# An antibody Fv against the bacterial UPF0235 protein DRI34_10145

The starting design is an antibody Fv that meets the bacterial UPF0235 protein DRI34_10145 with both chains, each numbered sequentially. All structures and outcomes here come from structure prediction rather than measurement, and real binding may differ.

Target: MLLDLWVQPGASRSGFAGRHGERLKVRLAAPPLEGRANRELLKFLAAELGLPRSRLELVAGAHGRGKTVRVSAPGDFLKHLPVDEP

Starting design: VH: EVQLVESGGGLVQPDGSLRLSCAVSGYTDTGYPNYNWIRQAPGKGLEWVASVKFSGNKNYNPSVKGRITISRDDSKNTFYLQMNSLRAEDTAVYYCARLAGGIRNTGSVVWGQGTLVTVSS VL: DIQLTQSPSSLSASVGDRVTITCRASQSLSFNGYNYLNWYQQKPGKAPKLLIYAASYLQSGVPSRFSGSGSGTDFTLTISSLQPEDFATYYCQQDYDGVYTFGQGTKVEIK

Backbone model:
Amino acid sequence: MLLDLWVQPGASRSGFAGRHGERLKVRLAAPPLEGRANRELLKFLAAELGLPRSRLELVAGAHGRGKTVRVSAPGDFLKHLPVDEP
Amino acid sequence: EVQLVESGGGLVQPDGSLRLSCAVSGYTDTGYPNYNWIRQAPGKGLEWVASVKFSGNKNYNPSVKGRITISRDDSKNTFYLQMNSLRAEDTAVYYCARLAGGIRNTGSVVWGQGTLVTVSS
Amino acid sequence: DIQLTQSPSSLSASVGDRVTITCRASQSLSFNGYNYLNWYQQKPGKAPKLLIYAASYLQSGVPSRFSGSGSGTDFTLTISSLQPEDFATYYCQQDYDGVYTFGQGTKVEIK
Repeated sequence: MLLDLWVQPGASRSGFAGRHGERLKVRLAAPPLEGRANRELLKFLAAELGLPRSRLELVAGAHGRGKTVRVSAPGDFLKHLPVDEP
Repeated sequence: EVQLVESGGGLVQPDGSLRLSCAVSGYTDTGYPNYNWIRQAPGKGLEWVASVKFSGNKNYNPSVKGRITISRDDSKNTFYLQMNSLRAEDTAVYYCARLAGGIRNTGSVVWGQGTLVTVSS
Repeated sequence: DIQLTQSPSSLSASVGDRVTITCRASQSLSFNGYNYLNWYQQKPGKAPKLLIYAASYLQSGVPSRFSGSGSGTDFTLTISSLQPEDFATYYCQQDYDGVYTFGQGTKVEIK
């Protein structure tokens, strides 16, 4: 299943921050360096979802704030995210 | 290395309230720790009560929803369980813990020693 | 929600016996090669201790006489040669979808 995100690096603390359009907004405590921000994003999401890191793959948006992550997980993991409600 | 210590247990009357604390100490990795409360009634099994994630997102066992809230204060390295409208069935040892969750690093599994909550009439 | 049923609820065995405890889940705990089931040991007055994770992987520091097996809905904890320090209650626990459930426990008593 795919998770569409709007990612802001350089935050003091990683966390969810509502939406940016149709994308779930994520602030990251990581330098605004694409490789580091992408790795930190996947680490944060894996911990949040309670999944091994290997279950998450960045499939689009390596170079921009709009990113898409494939999540290979059992069940409906989306119901455990804070913004699956309006 | 990482230690979790519960406090705030004790004797409370039915319909009363109690706040449990879990102090986190020791050297930790820069992960995104999620914390849990698990309880065990005398002579009974383990029951998961609630979790709070690094993001602040919370999950509850349906059996306690509406009466019990979990929270965390990372500035104090502490997380809490607020229990209201207490009943006799809430009598238990309450553990705070970091649990295994789809893990590759089981060194992050840590339990406190427990604190007893007694609800007596 | 996922229910875990352990069998037996209690057992008595002699030192040196092979002990087998089962855990049955109300739905599969297996996904893409991973089994989302853990085993804990708890001695009286103490917090639980992790023994087995992901159904079959031995936690560091746990004796090799402990092993886990199974997939799908059926899981087994085996103690190949029971020792006096193994009298305890054993719990299975699932972490399939970020909501946790424990089995009701199996008490192991030494004859």

Heavy Tyr32 lies against the target helix bearing Glu40, Lys43, Phe44 and Ala47, while heavy CDR2 meets target Arg13, Ser14, Phe16 and Glu48 and reaches toward His80. The light chain covers target Arg55 and the loop from Ser72 to Pro74. Below, binder residues carry the label heavy or light; unlabelled residues are the target's.

## The CDR1 loops and their neighbours

Heavy N57Y with light F31Y improves predicted binding. Heavy Asn57 hydrogen-bonds to the His80 backbone and touches Pro82, whereas the tyrosine bonds to the Lys79 backbone and lies along Lys79, His80 and Leu81. Light Tyr31 keeps the phenylalanine's contacts with Ser72, Ala73 and Pro74. Broader packing by the heavy tyrosine may help, though neither mutation is tested alone. This becomes the working design.

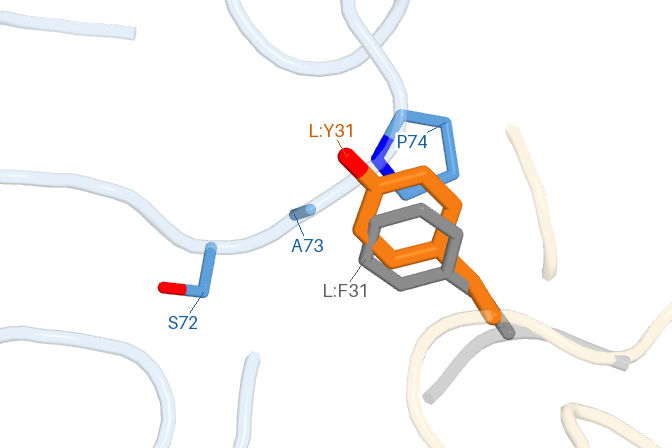
Light F31Y beside Ser72, Ala73 and Pro74, with the old side chain gray, the new one orange and target residues blue. These views use one predicted model apiece and draw its polar contacts as dashes; the text follows the consensus of the predictions, so the two can differ.

Heavy Y32F with light Y36V greatly reduces predicted binding, and the model cannot place the Fv reliably. Phenylalanine lacks the hydroxyl with which heavy Tyr32 bonds to Ser14 and Glu40, and valine may be too short to replace light Tyr36 against Leu51. Either loss could be responsible.

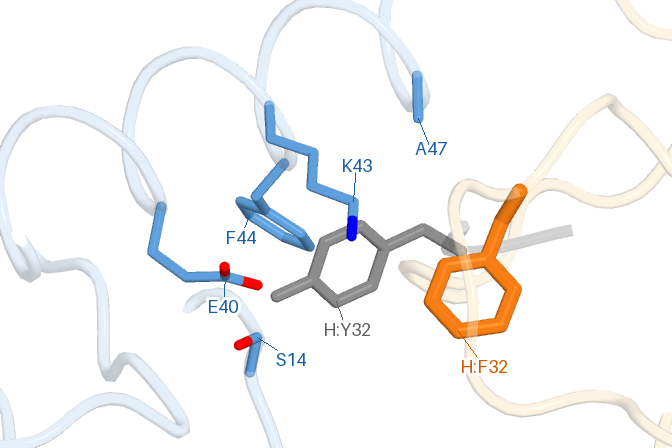
Heavy Y32F, laid onto the earlier pose, among Ser14, Glu40, Lys43, Phe44 and Ala47.

With heavy G101T and light Y31R, predicted binding is reduced and the pose becomes uncertain. Heavy Gly101 only grazes Gly50 and Leu51, where a branched residue may fit poorly. Arginine, flexible and charged, may also cover Ser72 to Pro74 less well than the ring of light Tyr31.

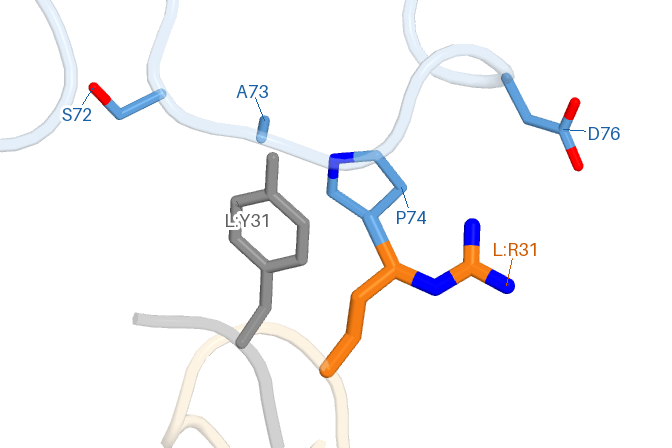
Light Y31R near Ser72, Ala73, Pro74 and Asp76.

Light N32D improves predicted binding. The aspartate keeps the asparagine's backbone hydrogen bond to Arg55, and adds packing and a salt bridge with that residue. Since the two side chains are nearly the same size, the complementary charge is the likely cause. The mutation joins the working design.

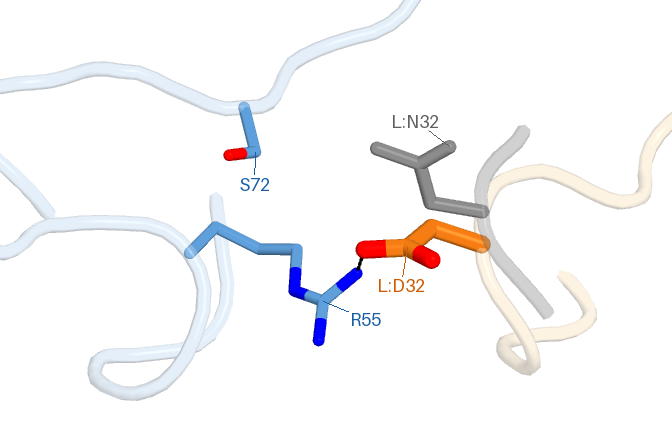
Light N32D beside Arg55 and Ser72.

Heavy Y32H/I103L reduces predicted binding. Histidine retains the bond to Glu40 and the packing along the helix, but loses the tyrosine's contacts with Ser14, perhaps through shorter reach. Heavy Leu103 rests on Pro52 more fully than isoleucine does, while light Tyr34 loses that contact.

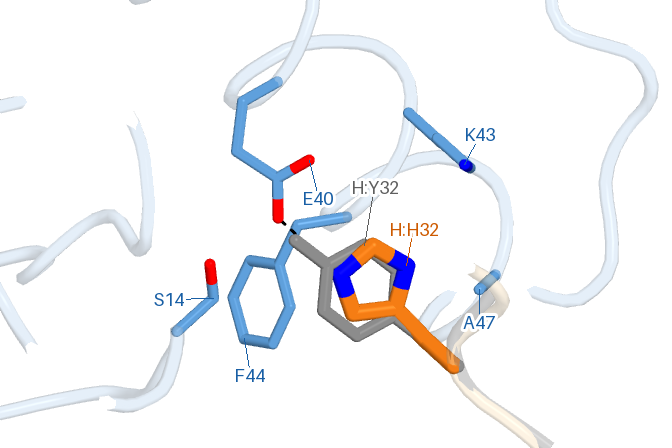
Heavy Y32H among Ser14, Glu40, Lys43, Phe44 and Ala47.

Heavy V109D together with light Y36F improves predicted binding greatly. Light Tyr36 only brushes the target in the working design, but phenylalanine settles against Leu51, Ala73, Pro74 and Phe77, a nonpolar patch that plausibly prefers a ring without a hydroxyl. Heavy position 109 makes no consistent contact before or after, though an indirect contribution remains possible. Hydrogen bonds appear from heavy Asn59 to Lys79 and from light Tyr31 to Arg55, while light Asp32 loses its packing on Arg55 and light Asp97 its salt bridge with Lys79. Both mutations are carried forward.

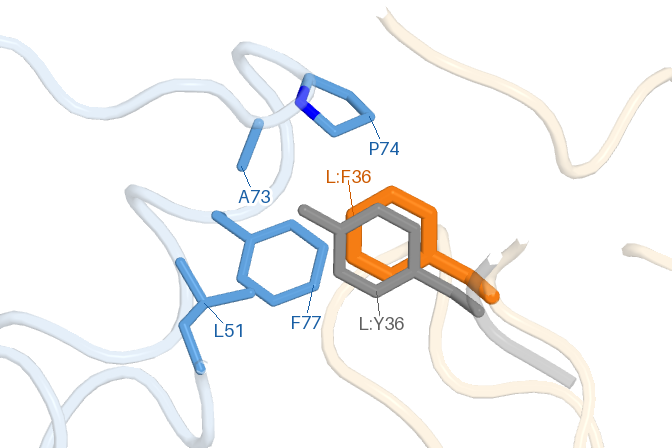
Light Y36F by Leu51, Ala73, Pro74 and Phe77, with the old binder laid onto the new pose.

## Heavy CDR2 and the CDR3 loops

Under heavy F54N and light D97E, predicted binding is sharply reduced, with no dependable pose. Heavy Phe54 packs against Arg13 and Ser14 and makes backbone hydrogen bonds with Arg13 and Glu48; asparagine offers much less surface. Lengthening light Asp97 could also disturb its contacts with Asp76 and Lys79.

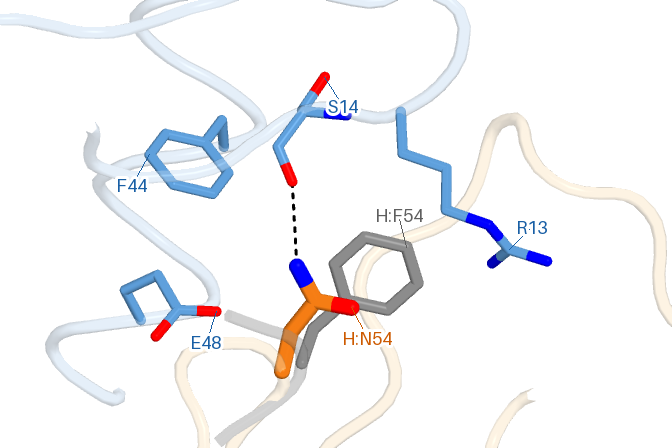
Heavy F54N near Arg13, Ser14, Phe44 and Glu48.

Heavy F54S/G101L greatly reduces predicted binding. Serine keeps both backbone bonds and adds a hydrogen bond to Glu48, but gives up the packing on Arg13 and Ser14. Heavy Leu101 merely skims Gly50 and Leu51. The added polar contact apparently cannot replace the ring, although the leucine may share the cost.

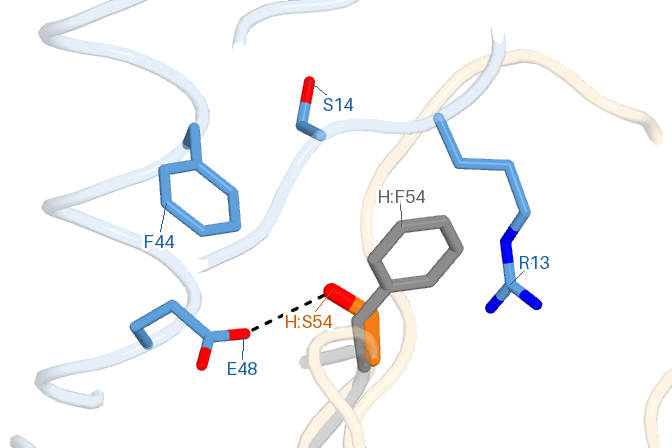
Heavy F54S near Arg13, Ser14, Phe44 and Glu48.

For heavy S55D/Y57G, predicted binding is severely reduced and the placement is unreliable. Heavy Ser55 touches Phe16 and hydrogen-bonds to Glu48, which would probably repel an aspartate. Glycine removes the ring that now spans His80, Leu81, Pro82 and Glu85.

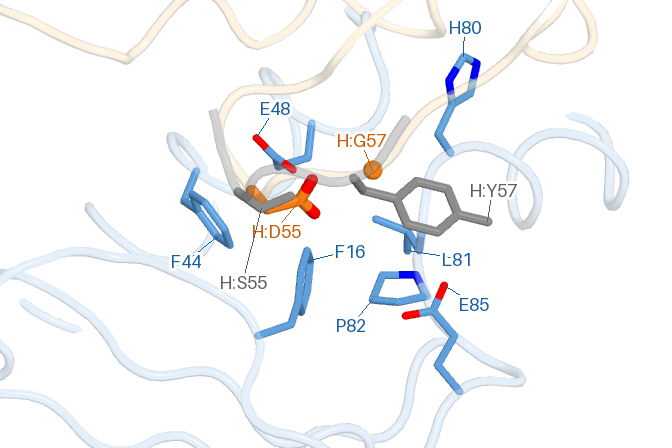
Heavy S55D/Y57G, laid onto the earlier pose, near Phe16, Glu48, His80, Leu81, Pro82 and Glu85.

Heavy G102R/R104W reduces predicted binding. Heavy Arg102 bonds to the Gly50 backbone, which glycine only approaches, and heavy Trp104 reaches Lys43, Ala46 and Arg53 from a position previously without stable contact. However, light Tyr31 loses its bond to Arg55 and light Phe36 leaves Ala73, suggesting that the bulk unsettles the light chain.

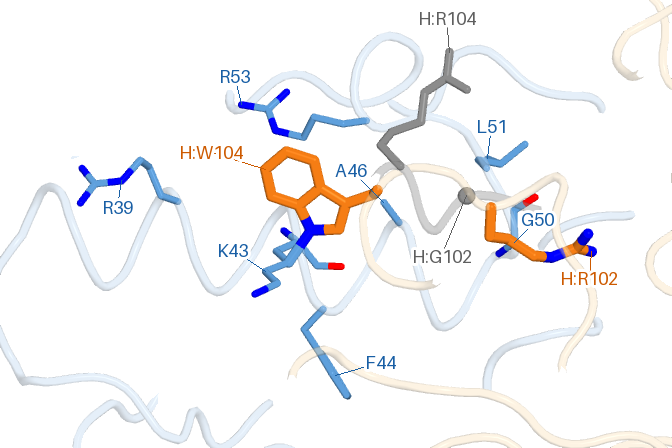
Heavy G102R/R104W near Lys43, Ala46, Gly50, Leu51 and Arg53.

Heavy S55A greatly reduces predicted binding and leaves the pose unresolved. Alanine removes only the serine hydroxyl, so its hydrogen bond to Glu48 appears central to this site.

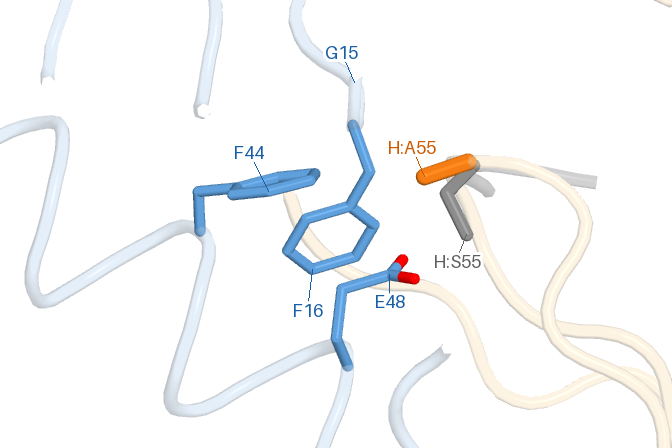
Heavy S55A, laid onto the earlier pose, by Gly15, Phe16, Phe44 and Glu48.

## Light-chain aromatics and the heavy loops

Light Y96T leaves predicted binding essentially unchanged. The tyrosine rests on Pro74, the threonine on Phe77, and light Asp95 gains a backbone hydrogen bond to His80. These contacts seem to balance, and the working design keeps tyrosine.

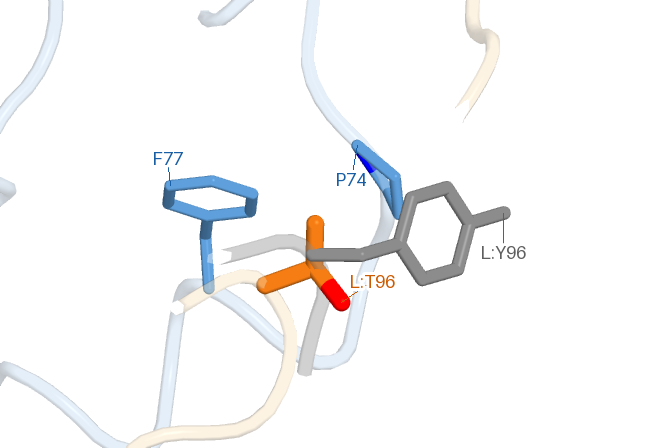
Light Y96T beside Pro74 and Phe77.

With heavy G102I and light Y34L, predicted binding is reduced. Leucine preserves the tyrosine's contacts with Pro52 and Arg55, and heavy Ile102, like glycine, hardly reaches the target. Heavy Ile103 gains packing on Gly50 and Leu51, but hydrogen bonds vanish from heavy Asn34 to Ala47, heavy Lys53 to His80 and heavy Asn59 to Lys79, which suggests a shifted heavy chain.

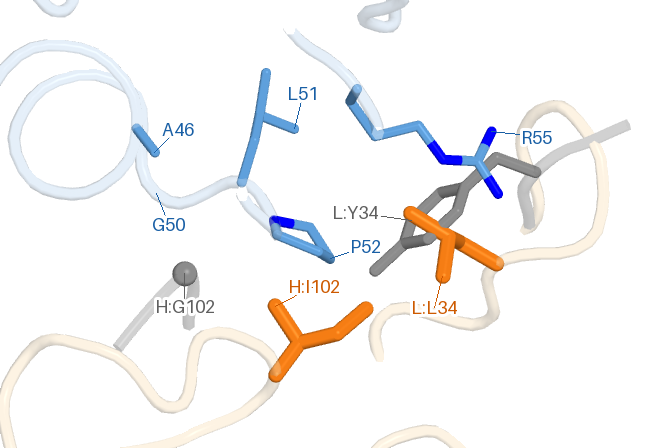
Light Y34L and heavy G102I near Ala46, Gly50, Leu51, Pro52 and Arg55.

Heavy F54R paired with light F36W reduces predicted binding so far that no convincing pose remains. Arginine would bring like charge to Arg13 in place of a ring, and tryptophan may be too large for the patch between Leu51 and Phe77.

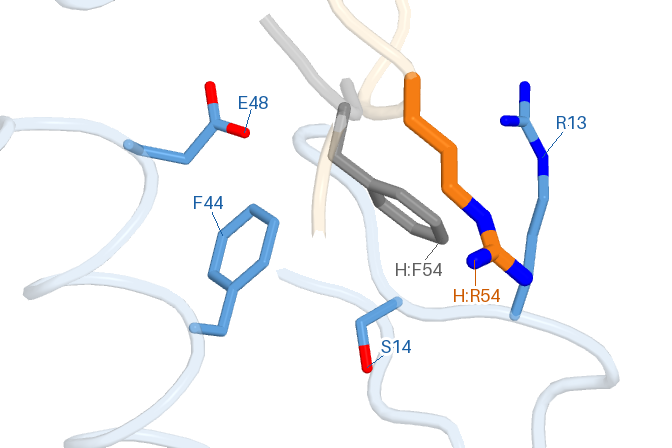
Heavy F54R near Arg13, Ser14, Phe44 and Glu48.

After heavy K53Y, predicted binding is greatly reduced and the arrangement uncertain. Heavy Lys53 packs against Glu48 and His80, hydrogen-bonding to the backbone of the former and to the latter. A rigid, neutral ring probably cannot bridge them as the flexible, charged lysine does.

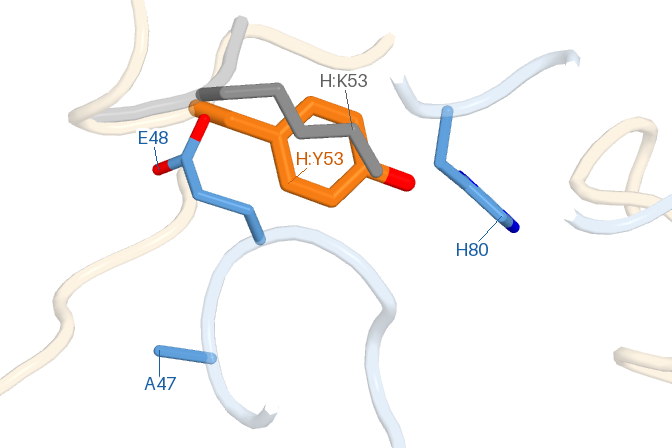
Heavy K53Y, laid onto the earlier pose, by Ala47, Glu48 and His80.

Heavy G101H/G102N reduces predicted binding. Where the glycines make only glancing contact, histidine packs against Gly50 and asparagine against Leu51, bonding to its backbone. Meanwhile heavy Phe54 loses Ser14, light Phe36 loses Ala73, and the bond to Lys79 passes from heavy Asn59 to heavy Tyr57. The glycines may let the neighbouring loops seat more fully.

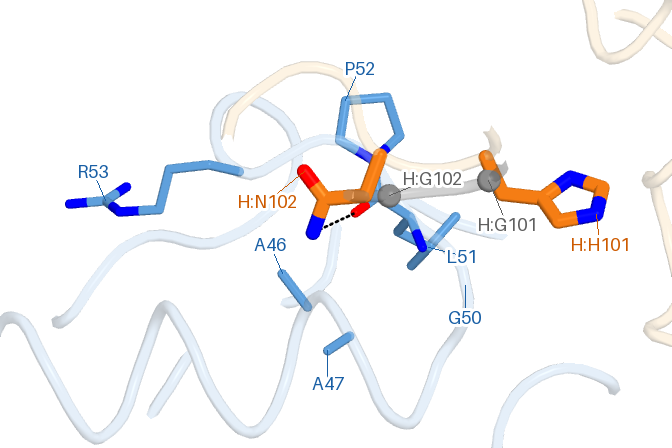
Heavy G101H/G102N near Ala46, Gly50, Leu51 and Pro52.

Heavy F54P strongly reduces predicted binding. Proline keeps the backbone bond to Arg13 but loses that to Glu48, and packs on Phe44, Ala47 and Glu48 instead of Arg13 and Ser14. Contacts from heavy Asn34 to Ala47, heavy Lys53 to His80 and heavy Tyr57 to Leu81 also diminish. Both the missing aromatic ring and proline's constrained backbone may contribute.

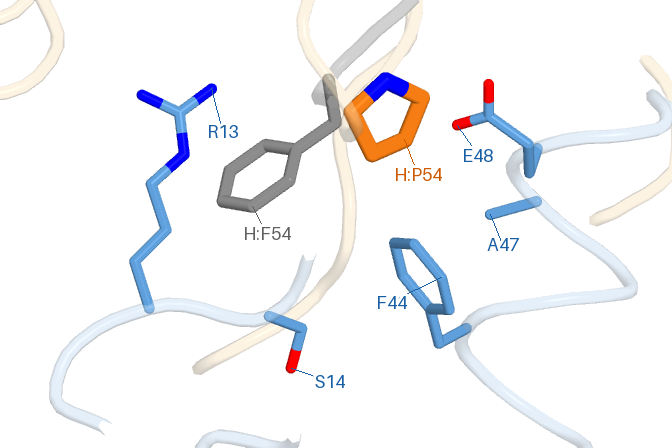
Heavy F54P among Arg13, Ser14, Phe44, Ala47 and Glu48.

## What the target wants from a binder

The best design carries heavy N57Y/V109D and light F31Y/N32D/Y36F. Its predicted binding is greatly improved over the start, and its interface is modelled with confidence.

Final design: VH: EVQLVESGGGLVQPDGSLRLSCAVSGYTDTGYPNYNWIRQAPGKGLEWVASVKFSGYKNYNPSVKGRITISRDDSKNTFYLQMNSLRAEDTAVYYCARLAGGIRNTGSDVWGQGTLVTVSS VL: DIQLTQSPSSLSASVGDRVTITCRASQSLSYDGYNFLNWYQQKPGKAPKLLIYAASYLQSGVPSRFSGSGSGTDFTLTISSLQPEDFATYYCQQDYDGVYTFGQGTKVEIK

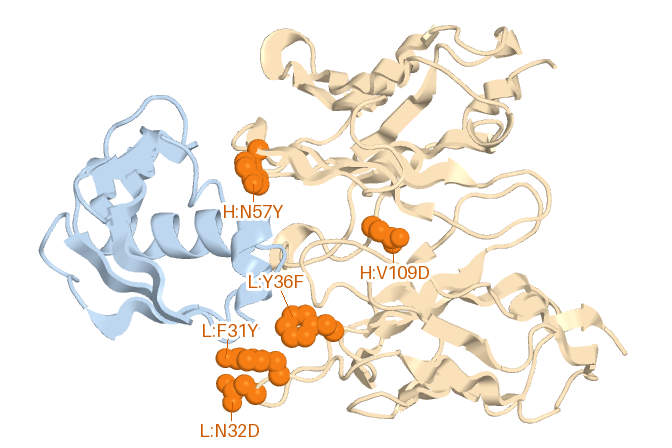
The final complex, with the target pale blue, the binder pale orange and side chains differing from the start as orange spheres.

The predictions favor a precise heavy CDR2 around Glu48: a lysine at heavy 53 reaching to His80, an aromatic ring at heavy 54 against Arg13 and Ser14, and a small hydroxyl at heavy 55. They also favor an acid at light 32 opposite Arg55, whereas light 96 accepts tyrosine or threonine.

Paired mutations give less direct support for tyrosine at heavy 32 bridging Ser14 and Glu40, tyrosine at heavy 57 along His80 to Pro82, a ring at light 31 over Ser72 to Pro74, and phenylalanine at light 36 on the nonpolar patch between Leu51 and Phe77.

The predictions argue against removing these rings or the heavy Ser55 hydroxyl, and probably against adding like charges beside Arg13 or Glu48. Heavy 101 and 102 seem best left as glycine, since every design that enlarges either has reduced predicted binding, even when it gains local contacts.